# Nanobody substitutions against histone H1

Target, histone H1: MAATKKNIKVKGKPAGKSLNAAAHPTWIDMIKECIVAHPEDARTGVSRPTIKKFVGSKYKIDVNASTASQLNRAITSGSEKGVFVLPKGPSGKVKLAPKARSDAAKEVCRATDSTVSPGC

Starting nanobody, numbered sequentially along its chain: QVQLVESGGGLVQAGGSLRLSCAASRRGFSIVFTAWFRQAPGKEREFVAKIIVVLDEETYGDSVKGRFTISRDKGKNTVYLQMDSLKPEDTAVYYCAALFTRYSGYSFKPELYWGQGTQVTVSS

In silico complex, binder last:
Amino acid sequence: MAATKKNIKVKGKPAGKSLNAAAHPTWIDMIKECIVAHPEDARTGVSRPTIKKFVGSKYKIDVNASTASQLNRAITSGSEKGVFVLPKGPSGKVKLAPKARSDAAKEVCRATDSTVSPGC
Amino acid sequence: QVQLVESGGGLVQAGGSLRLSCAASRRGFSIVFTAWFRQAPGKEREFVAKIIVVLDEETYGDSVKGRFTISRDKGKNTVYLQMDSLKPEDTAVYYCAALFTRYSGYSFKPELYWGQGTQVTVSS
């Protein structure tokens, strides 16, 4: 039996994901939103400082050591799941993998680039 | 029911100024960014400017940088494109586009919508 019953009541931060009307989406989804908001960076990727600024401003999340750790874990997890690509390695910028790009993200990228970009 | 309405196009002399407006809204959705694009006859659509709503972060196409300014009216979801030092090569149909997102459940699903465009003509 699990140590505590959890579907009735949420105490503190849920492990991994929000379980009720939480203040913000999952970290993977917030990162996706930031990437789609920056189509000019689609080829090279979006920097982690840019992601922190975006998420902090939109979802009112304090940027500190704890949230930086959550961001890094989400990037690692998303990369392992094939959602993100890290073209310059584990500490580098973050792109959406081709399978994770929405039709809207592709359309915006095409419209903002006069030359076809492989990152689109 | 998406509302995306451009206004402010017209005819202006070279060296002049013009201000475009874009009112974009969709009930139940938030706007990630609002952007302006333009298309001259026989040319591909060109990115002009973008503003990320929550950051007020502006991005400009190289051909308009320093001459055009994008801004927004907080609380009204209206975005403006101030076009200064206009040149004949700025002549085009200008389109507003808005990237909407509705966060529900466990997925992120952005949707891009386009206006019908407004004509800007810059005479010599």
């Amino acid at each position: 039996m699990a140590a505590t019953k959890k579907n009735i009541k949420v105490k503190g931060k849920p492990a991994g994901k929000s379980l009720n009307a939480a203040a913000h989406p999952t970290w993977i989804d917030m990162i996706k939103e930031c990437i789609v908001a920056h189509p000019e960076d689609a080829r090279t990727g979006v920097s982690r400082p840019t992601i922190k600024k975006f998420v902090g401003s939109k979802y009112k999340i304090d940027v500190n050591a704890s949230t930086a750790s959550q961001l890094n874990r989400a990037i690692t997890s998303g990369s392992e799941k094939g959602v993100f690509v890290l073209p310059k390695g584990p500490s580098g910028k973050v792109k959406l993998a081709p399978k994770a790009r929405s039709d809207a993200a592709k359309e915006v990228c095409r419209a903002t680039d006069s030359t076809v970009s492989p990152g689109c | 029911q998406v509302q995306l309405v451009e206004s402010g196009g017209g005819l202006v002399q070279a060296g002049g100024s013009l201000r475009l407006s874009c009112a974009a809204s969709r009930r139940g959705f938030s706007i990630v960014f609002t952007a302006w694009f333009r298309q001259a006859p026989g040319k591909e659509r060109e990115f002009v400017a973008k503003i990320i709503v929550v950051l007020d972060e502006e991005t400009y196409g190289d051909s308009v940088k320093g001459r055009f300014t994008i801004s927004r009216d907080k609380g009204k979801n209206t975005v403006y494109l101030q076009m200064d030092s206009l040149k004949p090569e700025d002549t085009a149909v200008y389109y507003c586009a808005a990237l909407f997102t509705r966060y529900s459940g466990y997925s992120f699903k952005p949707e891009l919508y386009w206006g019908q465009g407004t004509q800007v003509t810059v005479s010599s």

All structures and binding effects described here are computed predictions, not measurements.

## T59D

Binder T59, in CDR2, only grazes target E40. How would T59D change the binder's engagement with the target?

Prediction: It greatly weakens engagement. No reliable binding pose emerges, possibly because aspartate and E40 repel each other. The starting design remains the current lead.

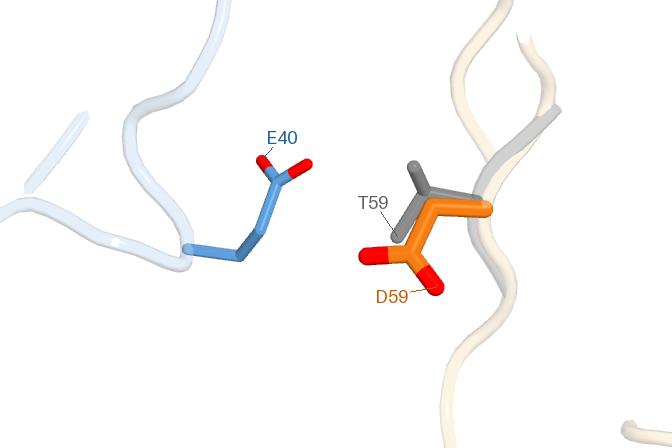
T59D overlaid on the earlier pose near target E40, with the old side chain gray, the new one orange and target residues blue. These views use one predicted model apiece and draw its polar contacts as dashes; some don't hold up in repeat predictions, and the text doesn't count them.

## F108G/L112Y

In CDR3, binder F108 rests against target D29, K32, E33 and V36, and binder L112 against target E107 and V108. What verdict describes the binding consequence of F108G/L112Y?

Prediction: Decline, a large one. The complex cannot be modelled confidently. Glycine removes a broad aromatic surface, but either substitution could be responsible.

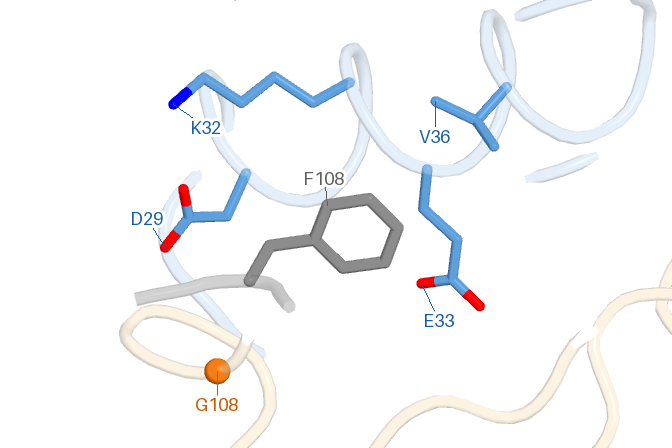
F108G overlaid on the earlier pose, with target D29, K32, E33 and V36.

## Y103I/F108Q

Binder Y103, in CDR3, contacts target P25 and D29, beside the patch binder F108 covers. Would you expect Y103I/F108Q to loosen the binder's hold?

Prediction: Yes, it loosens sharply, leaving no dependable pose. Losing two aromatic rings probably costs packing, though their contributions cannot be separated.

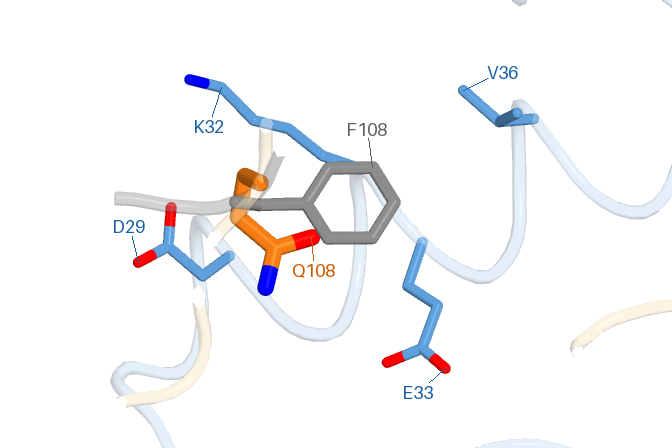
F108Q overlaid on the earlier pose, with target D29, K32, E33 and V36.

## S30K

Binder S30, in CDR1, brushes target K58. How would S30K change engagement?

Prediction: Engagement becomes much weaker, and the binder's placement is uncertain. Repulsion between the two lysines is a plausible cause.

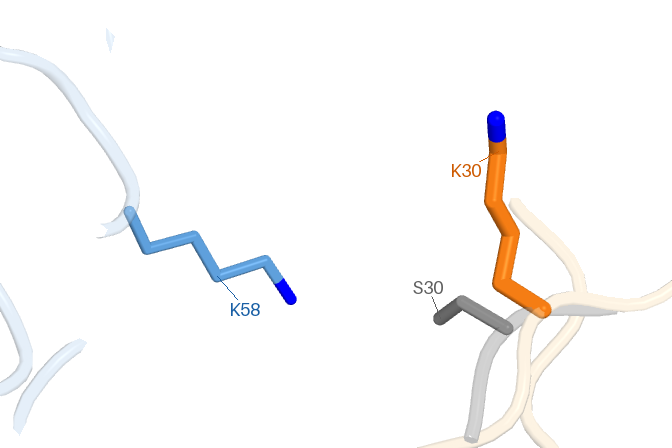
S30K beside target K58.

## L112Y

Binder L112 lies against target E107 and V108. What does L112Y alone mean for binding?

Prediction: Decline, and a steep one. No convincing pose appears, even with binder F108 intact. Tyrosine's polar hydroxyl may be hard to accommodate here.

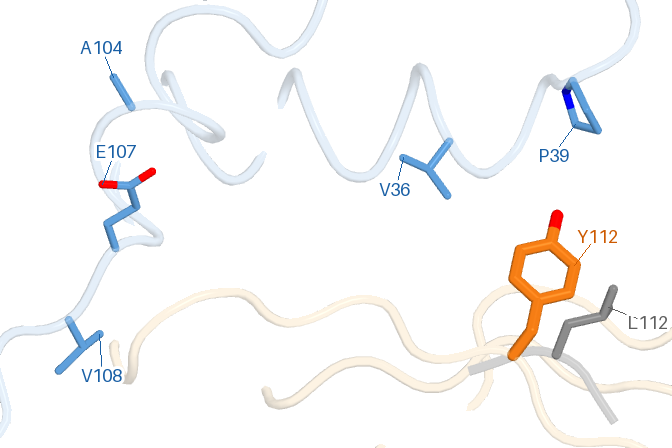
L112Y with target V36, P39, A104, E107 and V108.

## T101V/P110A

In CDR3, binder T101 skims target E33 and K58, while binder P110 sits against target S102 and A104. Would you expect T101V/P110A to loosen the hold?

Prediction: No, the hold is essentially unchanged. Valine settles against E33, while alanine scarcely reaches S102 and A104, so a gain may offset a loss. Neither substitution is kept.

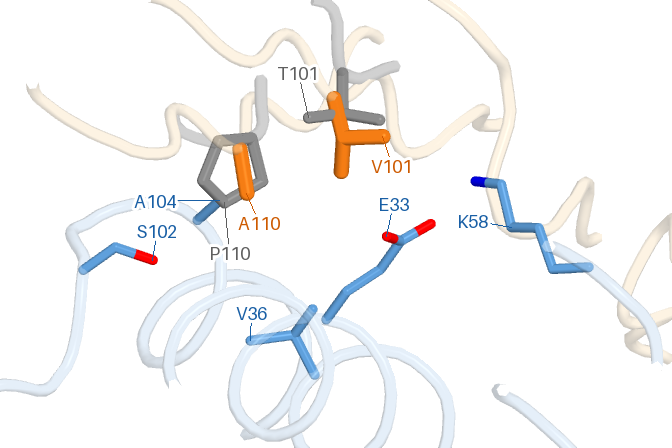
T101V/P110A with target E33, V36, K58, S102 and A104.

## E111I

Binder E111, in CDR3, makes marginal contact with target A104. How would E111I change engagement?

Prediction: It leaves engagement about the same. Isoleucine also only grazes A104, suggesting a peripheral position. The starting design is still the current lead.

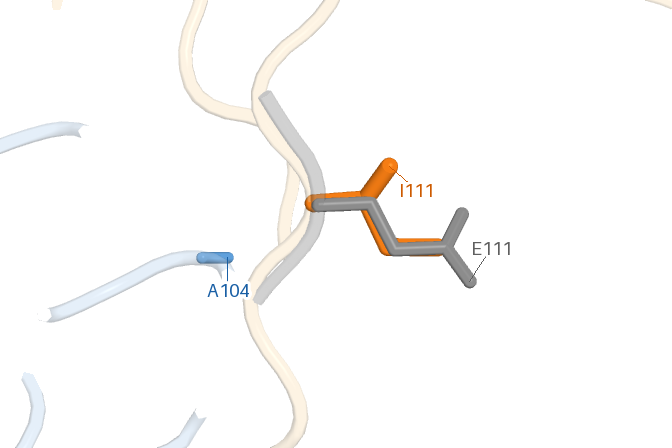
E111I beside target A104.

## V54A/L99W

Binder V54, in CDR2, meets target F54 and K58, and binder L99, in CDR3, meets target V36. Which word sums up the binding consequence of V54A/L99W?

Prediction: Decline, a severe one. No trustworthy pose is found. Alanine may leave a gap, tryptophan may be too bulky, or both.

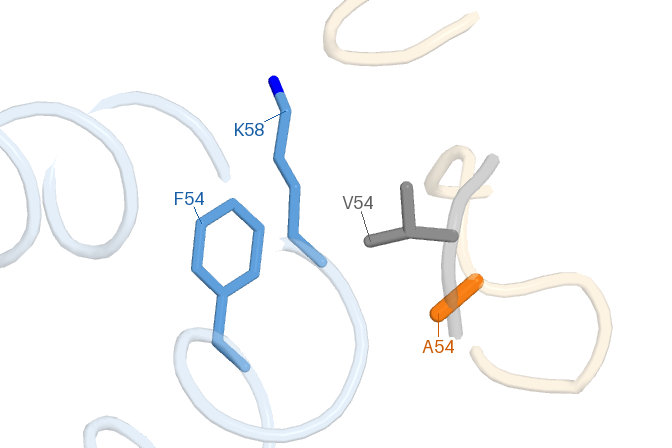
V54A overlaid on the earlier pose, with target F54 and K58.

## F33W

Binder F33, in CDR1, bridges target A37 and V108, both in helices. Would you expect F33W to loosen the hold?

Prediction: Yes, it loosens greatly. Tryptophan keeps both contacts and hydrogen-bonds to the backbone of target V36, but binder W114 loses its packing against target E107. The larger ring may disturb the fit, though these contacts do not explain so large a drop.

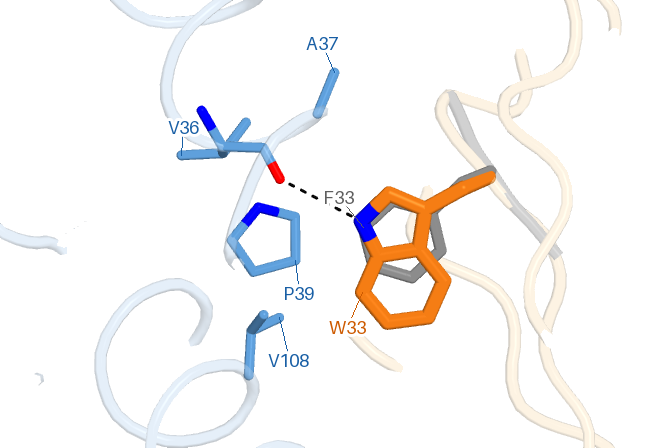
F33W with target V36, A37, P39 and V108.

## L112F

Binder L112 contacts target E107 and V108. How would L112F change engagement?

Prediction: It strengthens engagement. Phenylalanine keeps both contacts and adds target A104, probably covering the helix more fully. The contrast with tyrosine points to the hydroxyl as the earlier problem. This design becomes the current lead.

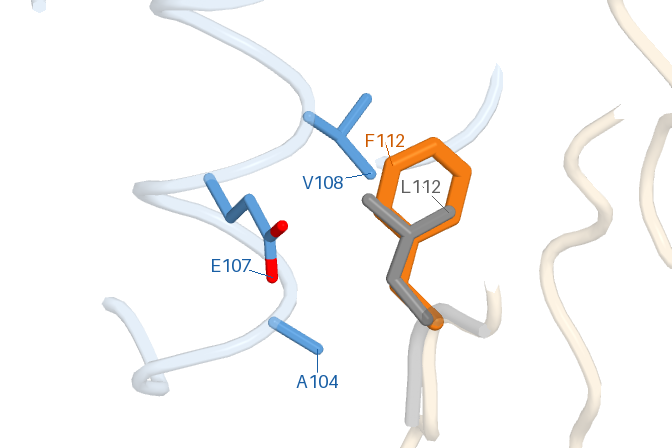
L112F with target A104, E107 and V108.

## V54I/F108Y

Binder V54 now touches target K58. Binder F108 covers target D29, K32, E33 and V36, and its backbone hydrogen-bonds to D29. What verdict describes the binding consequence of V54I/F108Y?

Prediction: Decline, by a wide margin. The binder cannot be placed reliably. Each substitution adds little bulk, suggesting that at least one site is very particular.

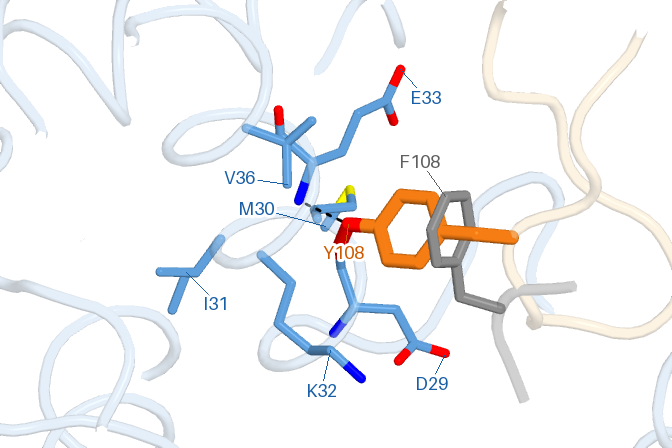
F108Y with target D29 through E33 and V36.

## I52L

Binder I52, in CDR2, nestles against target A37, H38 and F54. Would you expect I52L to loosen the hold?

Prediction: No, it tightens it. Leucine keeps only target F54, and a few contacts elsewhere disappear, but binder E57 gains a salt bridge to target K53. The different branching may let the loop settle into that pairing. I52L joins L112F in the current lead.

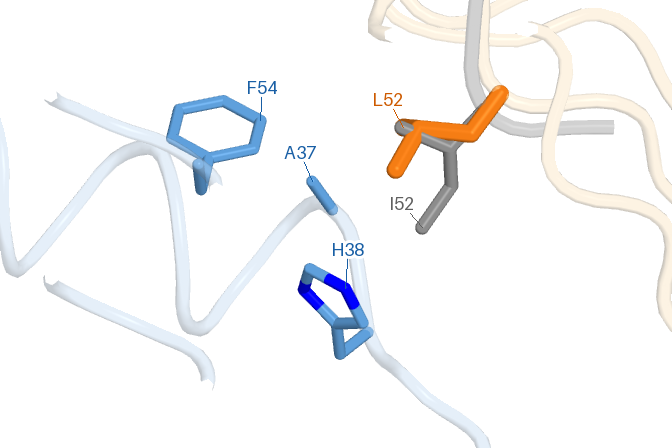
I52L with target A37, H38 and F54.

## L99F/Y103W

Binder L99 touches target V36, while binder Y103 now lacks a consistent target contact. How would L99F/Y103W change engagement?

Prediction: It strengthens engagement. Phenylalanine spans target V36 and A104. Tryptophan lies against target A22, H24 and P25 and hydrogen-bonds to the A22 backbone. Both larger side chains plausibly reach unused surface, so neither earns sole credit. The pair enters the current lead.

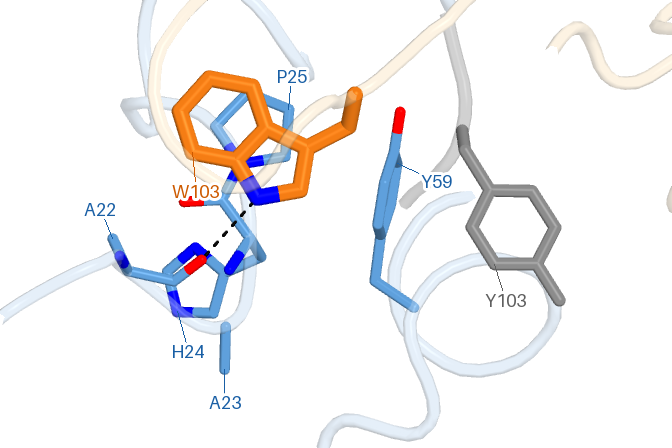
Y103W with target A22 through P25 and Y59, the old binder overlaid on the new pose.

## T101I

Binder T101 now hydrogen-bonds to target E33 and K58 and rests against E33. What does T101I mean for binding?

Prediction: Decline, a large one. Isoleucine still touches E33, but the pose shifts and binder W103 loses its hydrogen bond to target A22. Threonine's hydroxyl probably matters now that it has partners, which it lacked when T101V/P110A was tolerated.

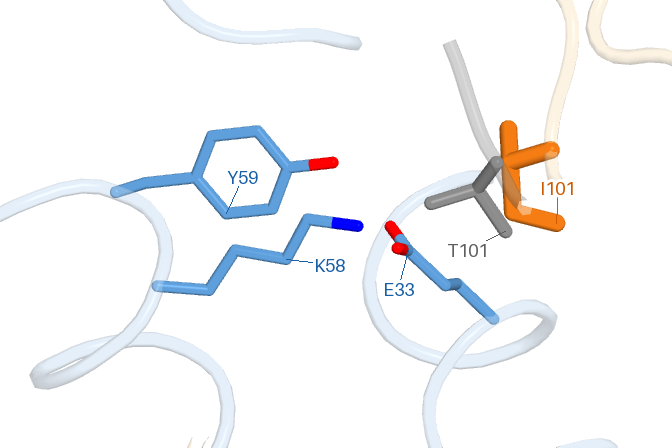
T101I with target E33, K58 and Y59.

## V32N

Binder V32, in CDR1, leans on target F54. Would you expect V32N to loosen the hold?

Prediction: Yes, it loosens. Asparagine leaves F54 and hydrogen-bonds to target E33 and K58, while binder T101 loses its bond to K58 and binder T59 its bond to target E40. The substitution seems to sacrifice nonpolar packing only to compete for partners already engaged.

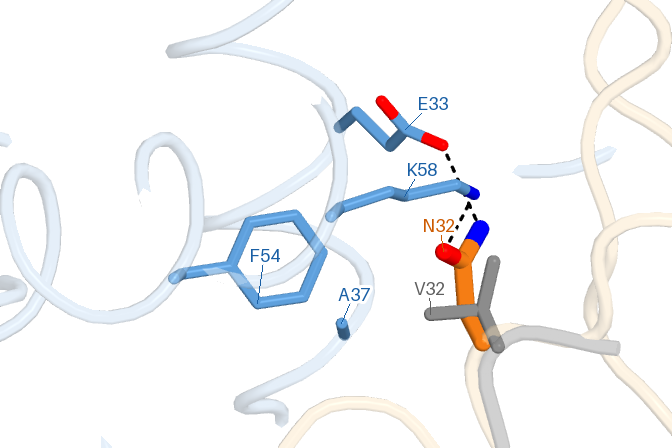
V32N with target E33, A37, F54 and K58.

## F99L/W103F

Binder F99 spans target V36 and A104, and binder W103 engages target A22, H24 and P25. How would F99L/W103F change engagement?

Prediction: It weakens engagement. Leucine retains only V36, and phenylalanine, lacking tryptophan's hydrogen-bond donor, retains only P25. Reduced reach at either position could explain the loss.

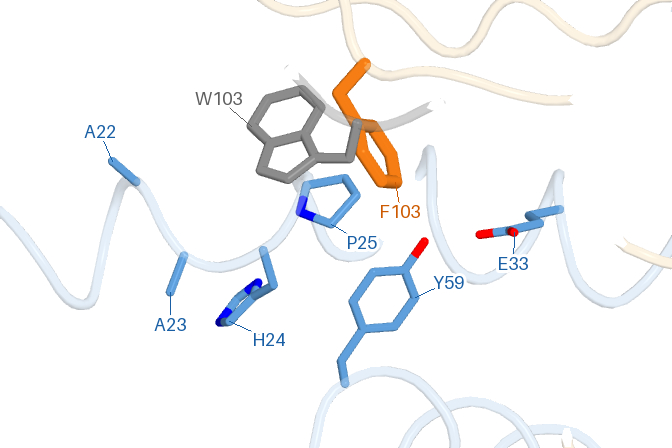
W103F with target A22 through P25, E33 and Y59.

## L55F/T101V

Binder L55, in CDR2, contacts target K53 and F54, while binder T101 hydrogen-bonds to target E33 and K58. Which word sums up the binding consequence of L55F/T101V?

Prediction: Decline, a steep one, with no reliable pose. Valine lacks the bonding hydroxyl and phenylalanine may crowd the helix, but neither effect is isolated. The current lead stands.

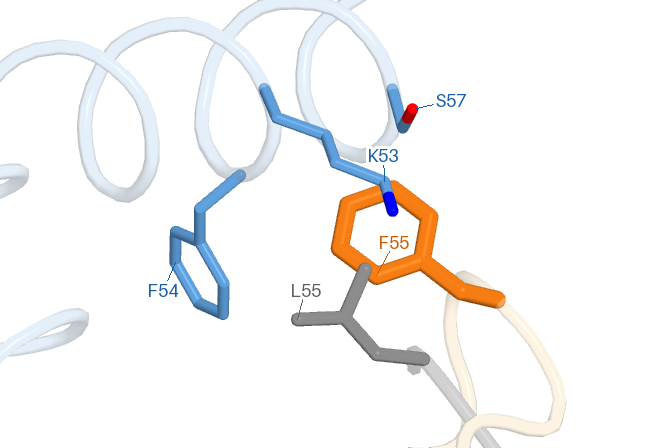
L55F with target K53, F54 and S57.

## What this target wants from a binder

The best design carries I52L/L99F/Y103W/L112F. It has a confidently modelled interface and is predicted to bind far better than the start.

Final sequence: QVQLVESGGGLVQAGGSLRLSCAASRRGFSIVFTAWFRQAPGKEREFVAKILVVLDEETYGDSVKGRFTISRDKGKNTVYLQMDSLKPEDTAVYYCAAFFTRWSGYSFKPEFYWGQGTQVTVSS

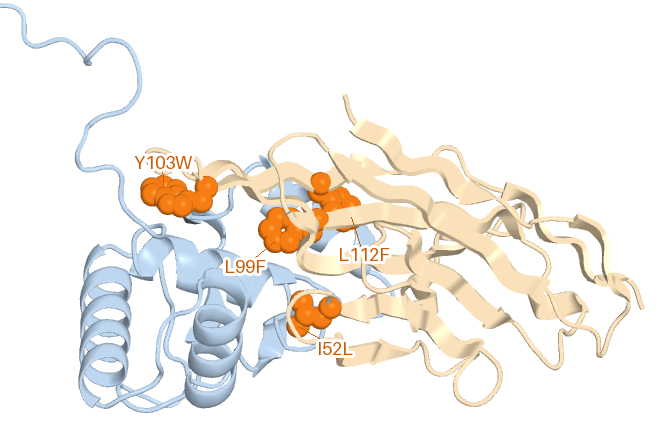
The final complex, with the target pale blue, the binder pale orange and side chains that differ from the start as orange spheres.

The predictions favor well-fitted aromatic rings on the target's helices: binder F33 on target A37 and V108, binder F99 on target V36 and A104, and binder F112 on target A104, E107, V108 and A111. Binder W103, favored together with F99, packs against the target loop and hydrogen-bonds to its A22 backbone. Binder F108 covers target P25, D29 and E33; every design replacing it fares poorly, though each carries a second substitution.

Around target H38, K53 and F54, the models favor moderately sized aliphatic side chains: binder V32, L52, V54 and L55. Polar partners complete the interface, with binder K50 and T59 meeting target E40, binder E57 meeting target K53, and the hydroxyl of binder T101 meeting target E33 and K58.

The predictions argue against placing like charges beside target E40 or K58. In the binder, they also disfavor tyrosine at 112, tryptophan at 33, asparagine at 32, and a nonpolar replacement for T101 once its hydrogen bonds have formed.